Sixteen rounds on a designed binder for an Rrf2-family regulator

The target is a transcription regulator of the Rrf2 family from Lactobacillaceae; the sequence shown may be one domain of it.

Target sequence: MQLAKSFEQAACVLVLLATQQPEIPLTADVLHERIGGSASYIRKIIRKLVVAGLVTSTSGNNGGVHLARSPEDISITDVVAAIEGTLQTFPNYGYFDRVFKDVEPVAHEGTKVVNGIFSRADQLWLDFLDQQKLATLIKELLVVTQIPVLDWTNYSDDKMAQLNALLSRMRAHK

Starting binder sequence: NFYRRYDAADDEAELEALLKEILDDPESAAEFLELEKTPEGREKIDAIMAEVFDERMGGRGAAWRARRR

Structure prediction before any mutation:
């Protein structure tokens, strides 16, 4: 059992949006250029995030993609739900019902027991990830104590060197 | 059925193959690809995809979003 490939791409979209200065919105094109892959596929990921209420997208010459919530209010579970939907690790193909069809009370109650075990396990997994906020993930990834304000639209070598210098200064303060 | 397949495609090749399929079906190709061209059309696609999301959440998509604030 594995998260979809698009989960990682969706997480990258959110990290880029959360660290982008608000005066220069990221476009779908810039997000695609930075992440790679096909443009159609990146647009699909952005659409899933919009539909789940994690991002907004505005059209027009000054349009862009924005977080719909603070990075403190977006959890890993929110991203899992946007990409994967509900988690159900035990699908129940009916073999317990078949095996115990003639054994009361198991014939009716046995499937509820097995479904209940995995439903509780699924919920524990989702509850743990719901405590893992995007803001904390970003700080750990960049080894900083505050979310930096960056500009991913500017790729010049001088600007990349300035970015690395900024991050080094932020880390030096512990 | 197309929008469920669109939603479920988790591979760039799978999505590309699906989009090529609709080019061979004039009704499906005209509907989706024309909608993608305009902001108004993309909003319609987003509304359809919100229904697909609601299905994935067991009919509780709106309630799920409200609890996650």
């Amino acid at each position: 059992m594995q998260l979809a490939k698009s989960f990682e791409q969706a997480a990258c979209v959110l990290v880029l949006l959360a660290t982008q200065q608000p005066e220069i919105p990221l476009t779908a094109d810039v997000l695609h250029e930075r992440i790679g892959g096909s443009a159609s596929y990146i647009r699909k990921i952005i659409r899933k995030l919009v539909v789940a209420g994690l991002v907004t997208s505005t059209s027009g010459n000054n349009g862009g993609v924005h977080l719909a919530r603070s990075p403190e209010d977006i959890s890993i579970t929110d991203v899992v739900a946007a990409i994967e939907g509900t988690l159900q690790t035990f699908p129940n193909y009916g073999y317990f019902d078949r095996v115990f069809k003639d054994v009361e009370p198991v014939a009716h109650e046995g499937t509820k027991v097995v479904n209940g075990i995995f439903s509780r396990a699924d919920q524990l997994w989702l509850d743990f990830l719901d405590q893992q906020k995007l803001a904390t993930l970003i700080k750990e990834l960049l080894v900083v104590t505050q979310i930096p304000v960056l500009d991913w639209t500017n790729y010049s070598d001088d600007k990349m060197a300035q970015l690395n210098a900024l991050l080094s200064r932020m880390r030096a303060h512990k | 059925n197309f929008y469920r397949r669109y939603d479920a495609a988790d591979d760039e090749a799978e999505l590309e193959a699906l989009l090529k399929e609709i080019l061979d079906d004039p009704e499906s190709a005209a509907e989706f690809l024309e909608l993608e061209k305009t902001p108004e059309g993309r909003e319609k696609i987003d509304a359809i995809m919100a229904e697909v999301f609601d299905e994935r959440m067991g009919g509780r998509g709106a309630a799920w979003r409200a609890r996650r604030r």

Every structure and outcome here is computed, not measured: each effect comes from comparing how a structure prediction model rates the interfaces before and after a change.

1. Should Y6W + A9L + F53A be considered a gain-of-binding variant of the parent, meaning the best design so far and here the starting binder?

Result: No, it is predicted to lose binding, by a wide margin, so the parent stays. In the parent, Y6 on helix 1 packs against target K44 and hydrogen-bonds to R47, the backbone of loop residue A9 bonds to K44, and F53 on helix 4 packs on V51 and A52. The variant has no reliable modelled placement. Shrinking F53 to alanine probably costs apolar contact, but the three effects can't be separated.

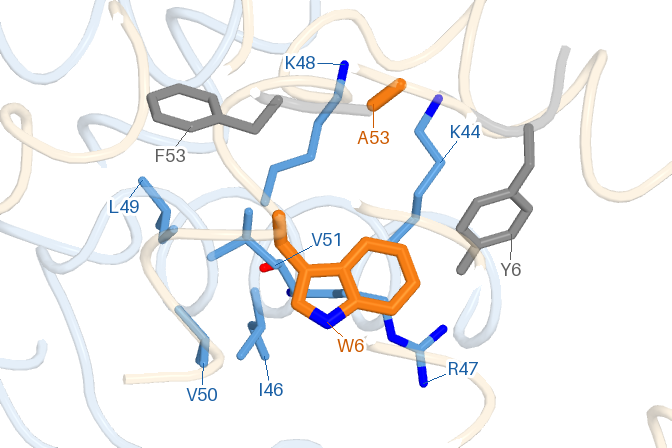
Y6W and F53A laid onto the parent's pose, old side chains gray, new ones orange and target residues blue, including K44, R47 and V51. Throughout, dashed lines are the polar contacts of just the one model drawn; a bond that most other predictions lack is treated as absent in the text.

2. Is the Y6Q + D10F + E12N variant predicted to bind the target more strongly?

Result: No, it appears to bind far more weakly, and the parent is kept. Y6 again loses its aromatic ring. D10, in a loop, bonds through its backbone to target Y41, while E12, on helix 2, packs on G37, S38 and Y41 and bonds to the backbone of S38. The model can't place the variant dependably, so the blame stays shared.

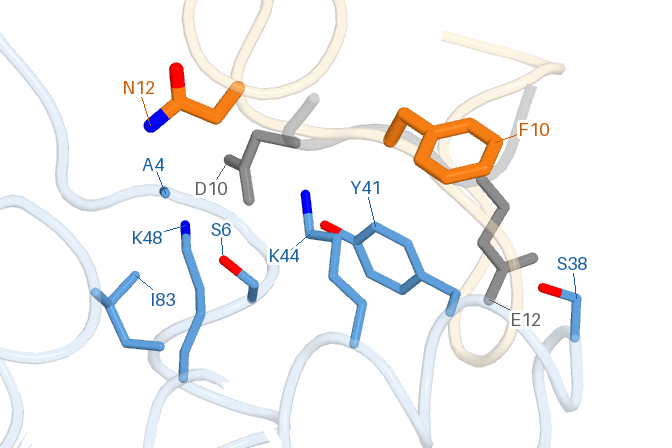
D10F and E12N laid onto the parent's pose, with target residues S6, S38, Y41 and K44 among those drawn.

3. Is it true, as my colleague thinks, that the Y6F + P39E + R68Y variant binds the target more poorly than the parent?

Result: Yes, your colleague is right as far as the prediction goes, and the drop is large; the parent stands. Phenylalanine keeps the ring of Y6 but lacks the hydroxyl, so it can't make the side-chain bond to target R47. P39, on helix 4, packs on S59, and R68, near the binder's end, pairs with D78 and D130. Tyrosine cannot replace that positive charge. No trustworthy pose emerges to show which change matters most.

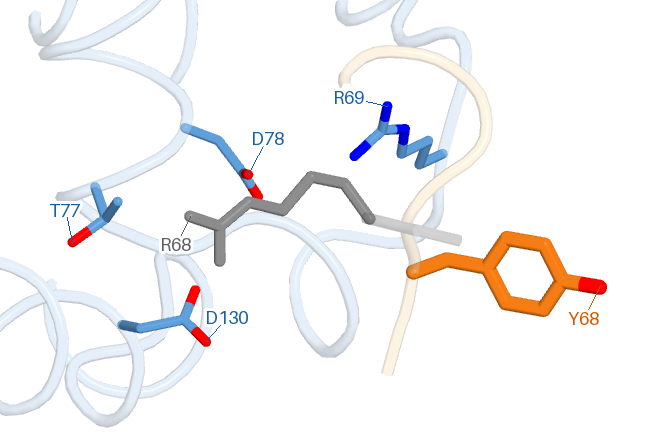
R68Y beside target residues R69, T77, D78 and D130.

4. What's the binding outcome of E36D + R56I + R68Q?

Result: A reduction, and a large one by prediction; the parent remains. On helix 3, E36 forms a salt bridge with target R47. On helix 4, R56 bonds to the backbone of A82 and I83 and packs on G85, while its own backbone pairs with T86. Isoleucine has no polar group to renew those side-chain bonds, a likely cost. R68Q also removes a charge facing D78 and D130, and the modelled complex is too uncertain to divide the loss.

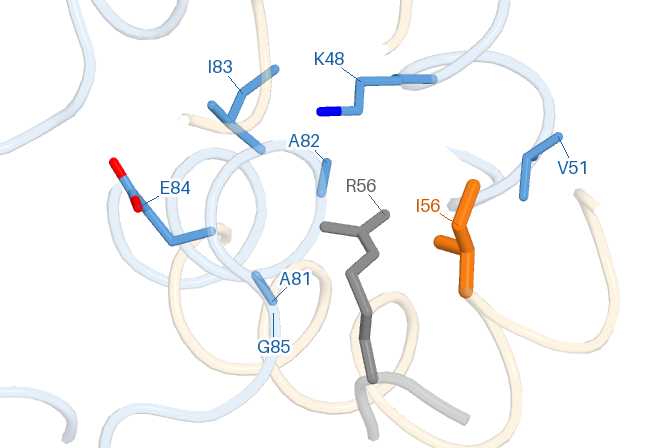
R56I laid onto the parent's pose, near target residues K48, A82, I83 and G85.

5. Could you please describe how the E12Y + D46L variant fares against the target compared with the parent?

Result: It is predicted to fare much worse, and the parent carries on. E12 loses the acid that bonds to the backbone of target S38. D46, on helix 4, loses the negative charge that pairs with R47, which leucine cannot supply. Either loss could hurt, but the variant has no dependable pose and neither change is tested alone.

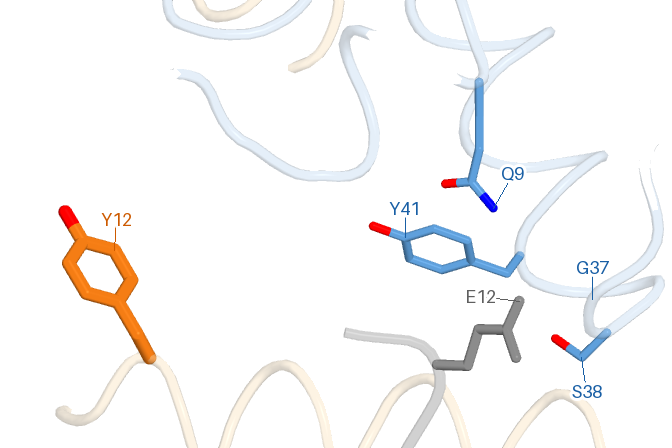
E12Y laid onto the parent's pose, with target residues Q9, G37, S38 and Y41.

6. Indicate whether E12D + E21N + W64R raises, lowers, or preserves binding to the target.

Result: It lowers predicted binding severely, leaving the parent unchanged. E12D keeps an acid facing target S38, and E21 on helix 2 has no steady contact to lose. W64, on helix 5, packs on A81; arginine swaps that aromatic surface for a charge, perhaps the costliest of the three. The variant's placement is too unsure to confirm this.

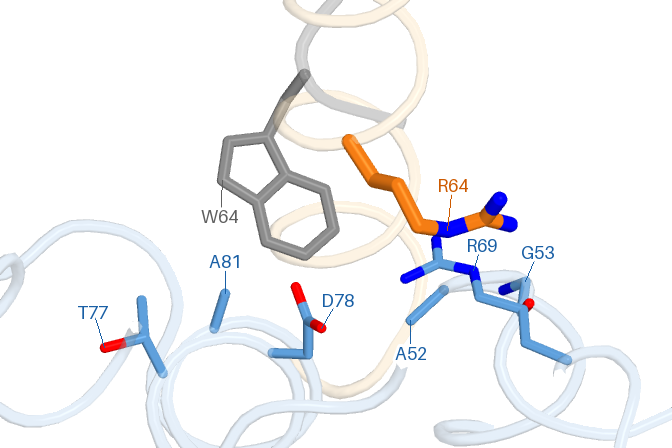
W64R laid onto the parent's pose, with target residues A52, D78 and A81 among those drawn.

7. Should E16D + S28E + R56K be considered a gain-of-binding variant?

Result: Yes, it is predicted to gain binding, plainly, and it becomes the new parent. K56 keeps the positive charge, the bond to the backbone of target I83, the packing on G85 and the backbone pairing with T86, giving up only the bond to A82. D16, on helix 2, comes just within reach of S38, and E28, on helix 3, has no steady contact. These contacts don't explain the gain.

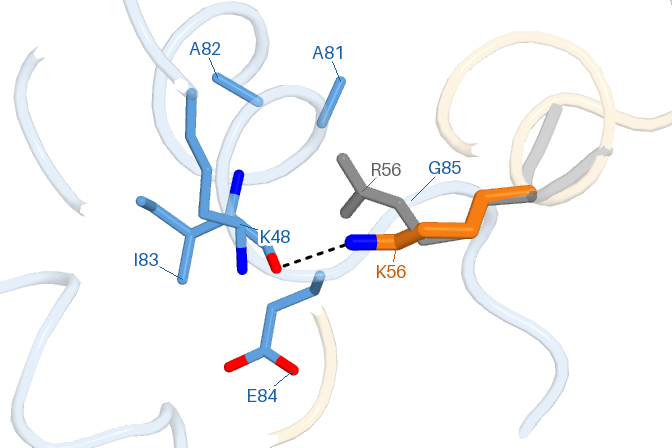
R56K beside target residues K48, A82, I83, E84 and G85.

8. Is the E12D + W64F variant predicted to bind the target more strongly?

Result: Yes, it appears to bind more strongly, a plain gain, and it becomes the parent. D12 retains the packing on target G37, S38 and Y41 and the bond to the backbone of S38. F64 stays aromatic and now packs on A52 and D78 as well as A81. The unchanged D10 also gains contacts with K5 and S6. The broader packing of F64 may help, though the pair isn't separated.

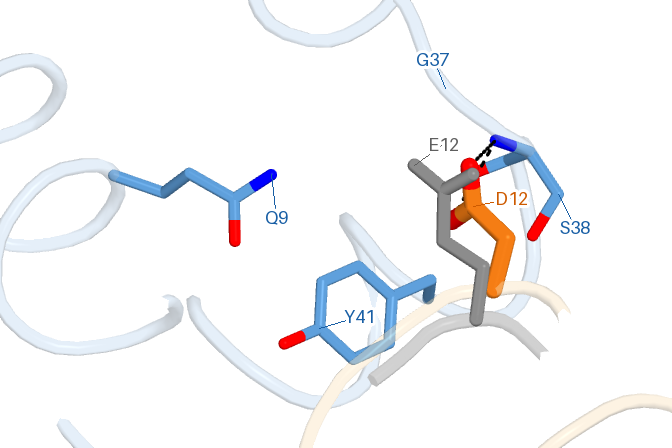
E12D beside target residues Q9, G37, S38 and Y41.

9. Is it true, as my colleague thinks, that the I22G + P39E + A50L variant binds the target more poorly than the parent? I would value your opinion.

Result: No, it is predicted to bind more strongly, again plainly, and it takes over as parent. E39 hydrogen-bonds to target S59, where P39 had no steady contact in this parent. L50, on helix 4, packs firmly on V51, which A50 only grazed; its larger apolar side chain probably contributes. G22, in a loop, touches nothing steadily. E36 also gains a salt bridge with R43.

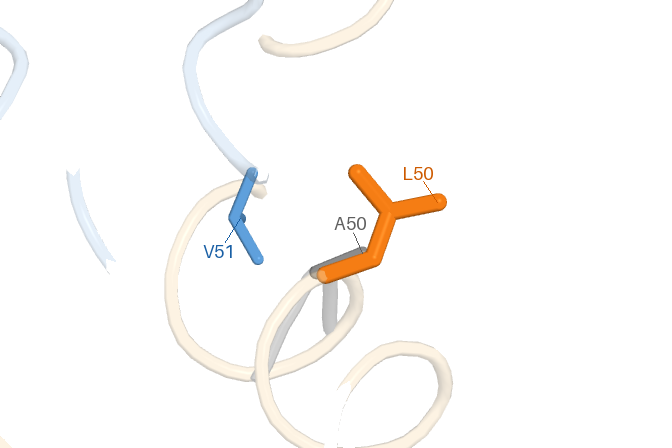
A50L beside target residue V51.

10. What's the binding outcome of Y6W + E39A + F53M?

Result: A large predicted reduction, so the parent holds. W6 still packs on target K44 and adds R47, but loses the side-chain hydrogen bond to R47. A39 drops the bond to S59, as alanine has no polar side chain. M53 keeps its packing on V51 and A52, and E36 loses its salt bridge with R43. Lost polar contacts fit the direction, though not clearly the size.

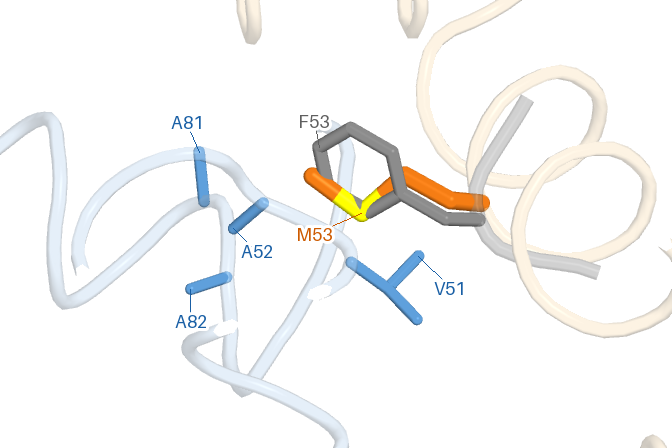
F53M beside target residues V51, A52, A81 and A82.

11. Could you please describe how the D7A + A8G + L50M variant fares against the target?

Result: It is predicted to fare worse, clearly but not drastically, and the parent is retained. D7, on helix 1, has a salt bridge with target K48 that uncharged alanine cannot make, a likely cost. One of its backbone bonds, to K44, goes too. G8 still only grazes K44, and M50 still packs on V51. D10 also loses contacts with A4 and K5.

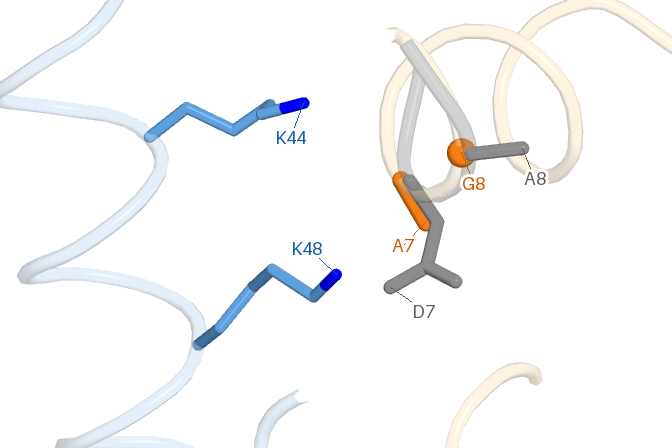
D7A and A8G beside target residues K44 and K48.

12. Indicate whether D10P + E36D + F53H raises, lowers, or preserves binding to the target.

Result: It lowers predicted binding plainly, and the parent stays. P10 keeps its backbone bond to target Y41 but loses the side-chain bonds to K5, S6 and Y41, which proline's apolar side chain cannot make. D36 holds R47 but not R43. H53 still packs on V51 and A52. The polar losses probably matter, in unknown shares.

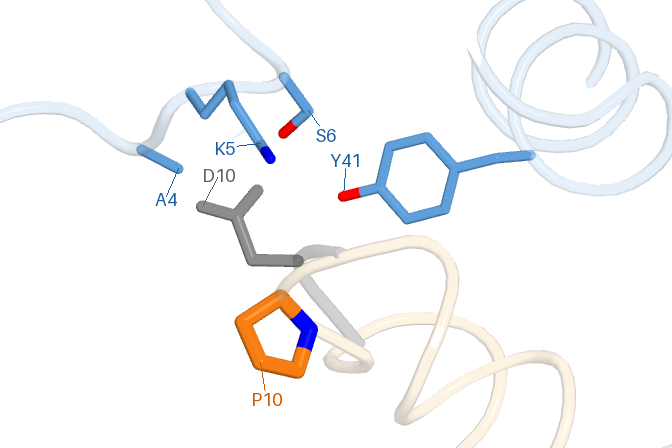
D10P beside target residues A4, K5, S6 and Y41.

13. Should Y6N + E39D + R68L be considered a gain-of-binding variant?

Result: No, it is predicted to lose binding heavily, and the parent is unchanged. N6 has no steady contact, and the binder shifts on the target, costing D7 its bonds to K44 and K48. D39 keeps the bond to S59, and L68 packs on L54, R69 and D78. Losing the aromatic ring of Y6 may loosen helix 1, but the combination prevents certainty.

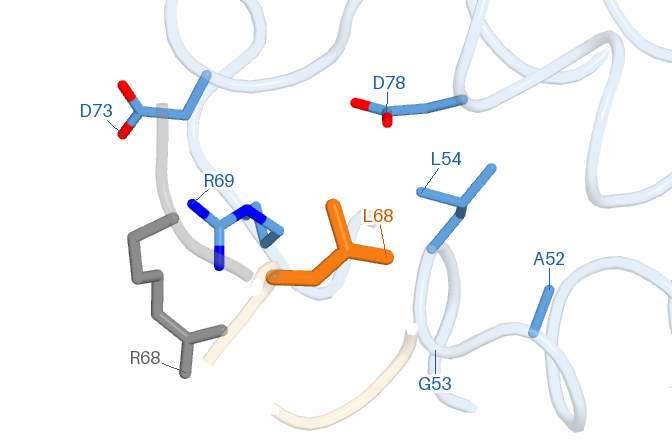
R68L beside target residues L54, R69, D73 and D78.

14. Is the E36H + F53R + K56F variant predicted to bind the target more strongly?

Result: No, it appears to bind far more weakly, so the parent persists. E36 gives up the acid that pairs with target R43 and R47, F53 trades an apolar ring near V51 and A52 for a charge, and K56 loses the amine that bonds to the backbone of I83. Each is a plausible cost, but the model offers no firm pose to weigh them.

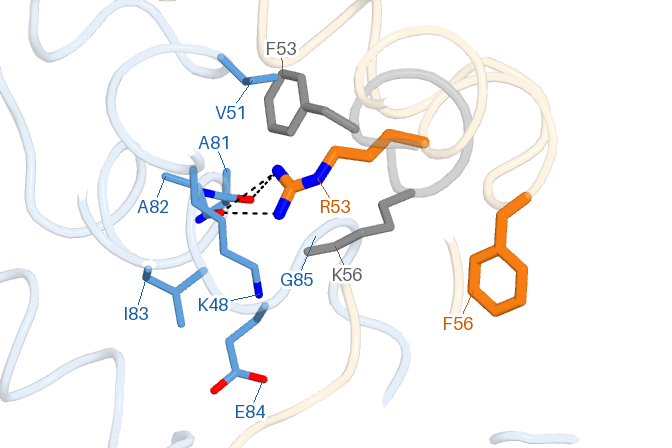
F53R and K56F beside target residues K48, V51, A52's neighbor A81, I83 and G85.

15. Is it true, as my colleague thinks, that the E39N + I45W + R67F variant binds the target more poorly than the parent?

Result: Yes, your colleague is right: the predicted loss is large, and the parent remains. N39 keeps the bond to target S59, and W45, on helix 4, still packs on R47. F67, near the binder's end, loses the salt bridge with D78, since phenylalanine has no charge. E36 also lets go of R43. These losses suit the direction but hardly account for the size.

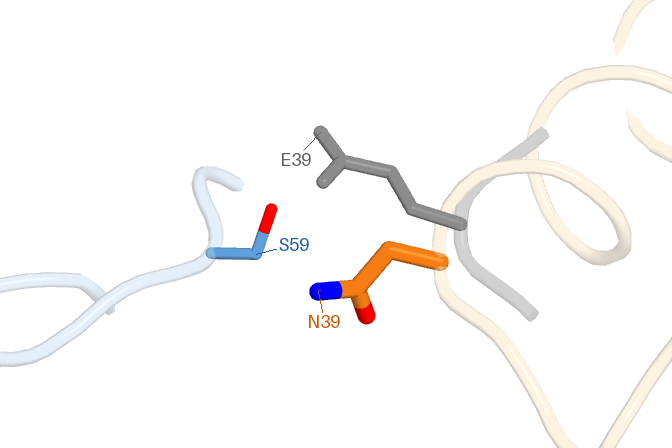
E39N beside target residue S59.

16. What's the binding outcome of Y6L + D10E + F64R?

Result: A reduction, predicted to be large, and the parent is kept. L6 keeps only its backbone bond to target K44. E10 is still an acid, yet retains only the backbone bond to Y41. R64 gains salt bridges with D78 and D130 but gives up packing on A52 and A81. Those new charge pairs evidently don't offset the combined losses.

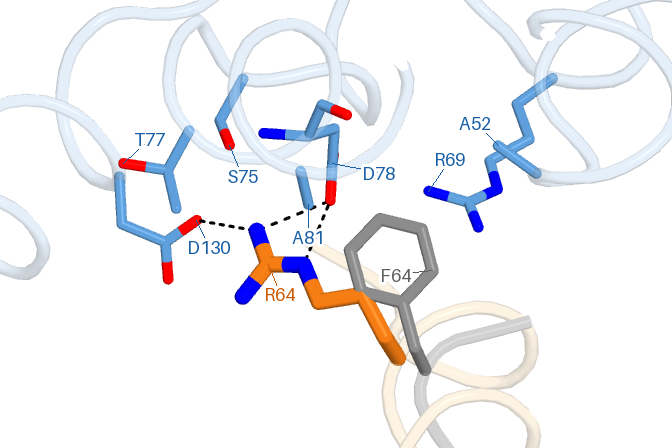
F64R beside target residues A52, T77, D78, A81 and D130.

The best design overall is the parent from round 9, predicted to bind far better than the starting binder. It carries E12D, E16D, I22G, S28E, P39E, A50L, R56K and W64F.

Final binder sequence: NFYRRYDAADDDAELDALLKEGLDDPEEAAEFLELEKTEEGREKIDAIMLEVFDEKMGGRGAAFRARRR

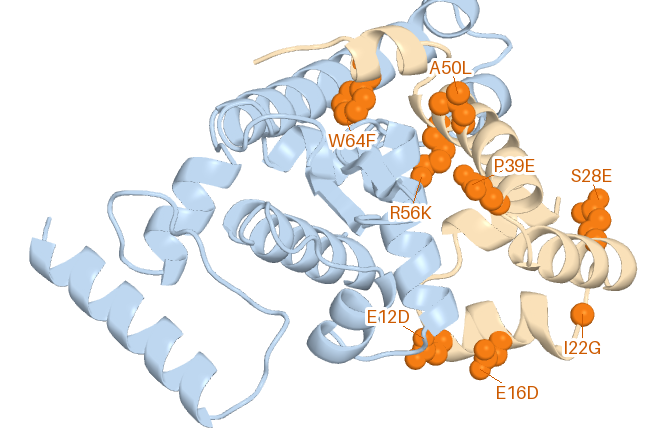
The whole final complex, target pale blue and binder pale orange, with side chains that differ from the start as orange spheres.

What does this target want from a binder? The predictions favor a tyrosine at position 6, facing target K44 and R47: every variant replacing it, with tryptophan, phenylalanine, glutamine, asparagine or leucine, falls far behind, though always alongside other changes. They also favor acids facing the target's basic patch of R43, K44, R47 and K48, with D7, E36 and D46 in that role. Even shortening E36 to aspartate appears only in losing combinations.

Near target S38, a short acid at position 12 works in the final design, while asparagine and tyrosine appear only in losing variants. D10 is best left alone, since phenylalanine, proline and glutamate all accompany losses. At position 39, glutamate bonds to S59, but aspartate and asparagine keep that bond in variants that still lose, so the bond alone is not enough.

Against V51, A52 and A81, the predictions favor apolar side chains: F53, L50 and an aromatic at 64. Arginine at 64 loses in both variants that carry it. Position 56 suits a long basic side chain, with lysine in the best design and isoleucine and phenylalanine only in losers. Near D78, keeping R67 basic looks prudent, and replacing R68 has no success to recommend it. Because substitutions came in groups, these are leanings, not proven rules for single positions.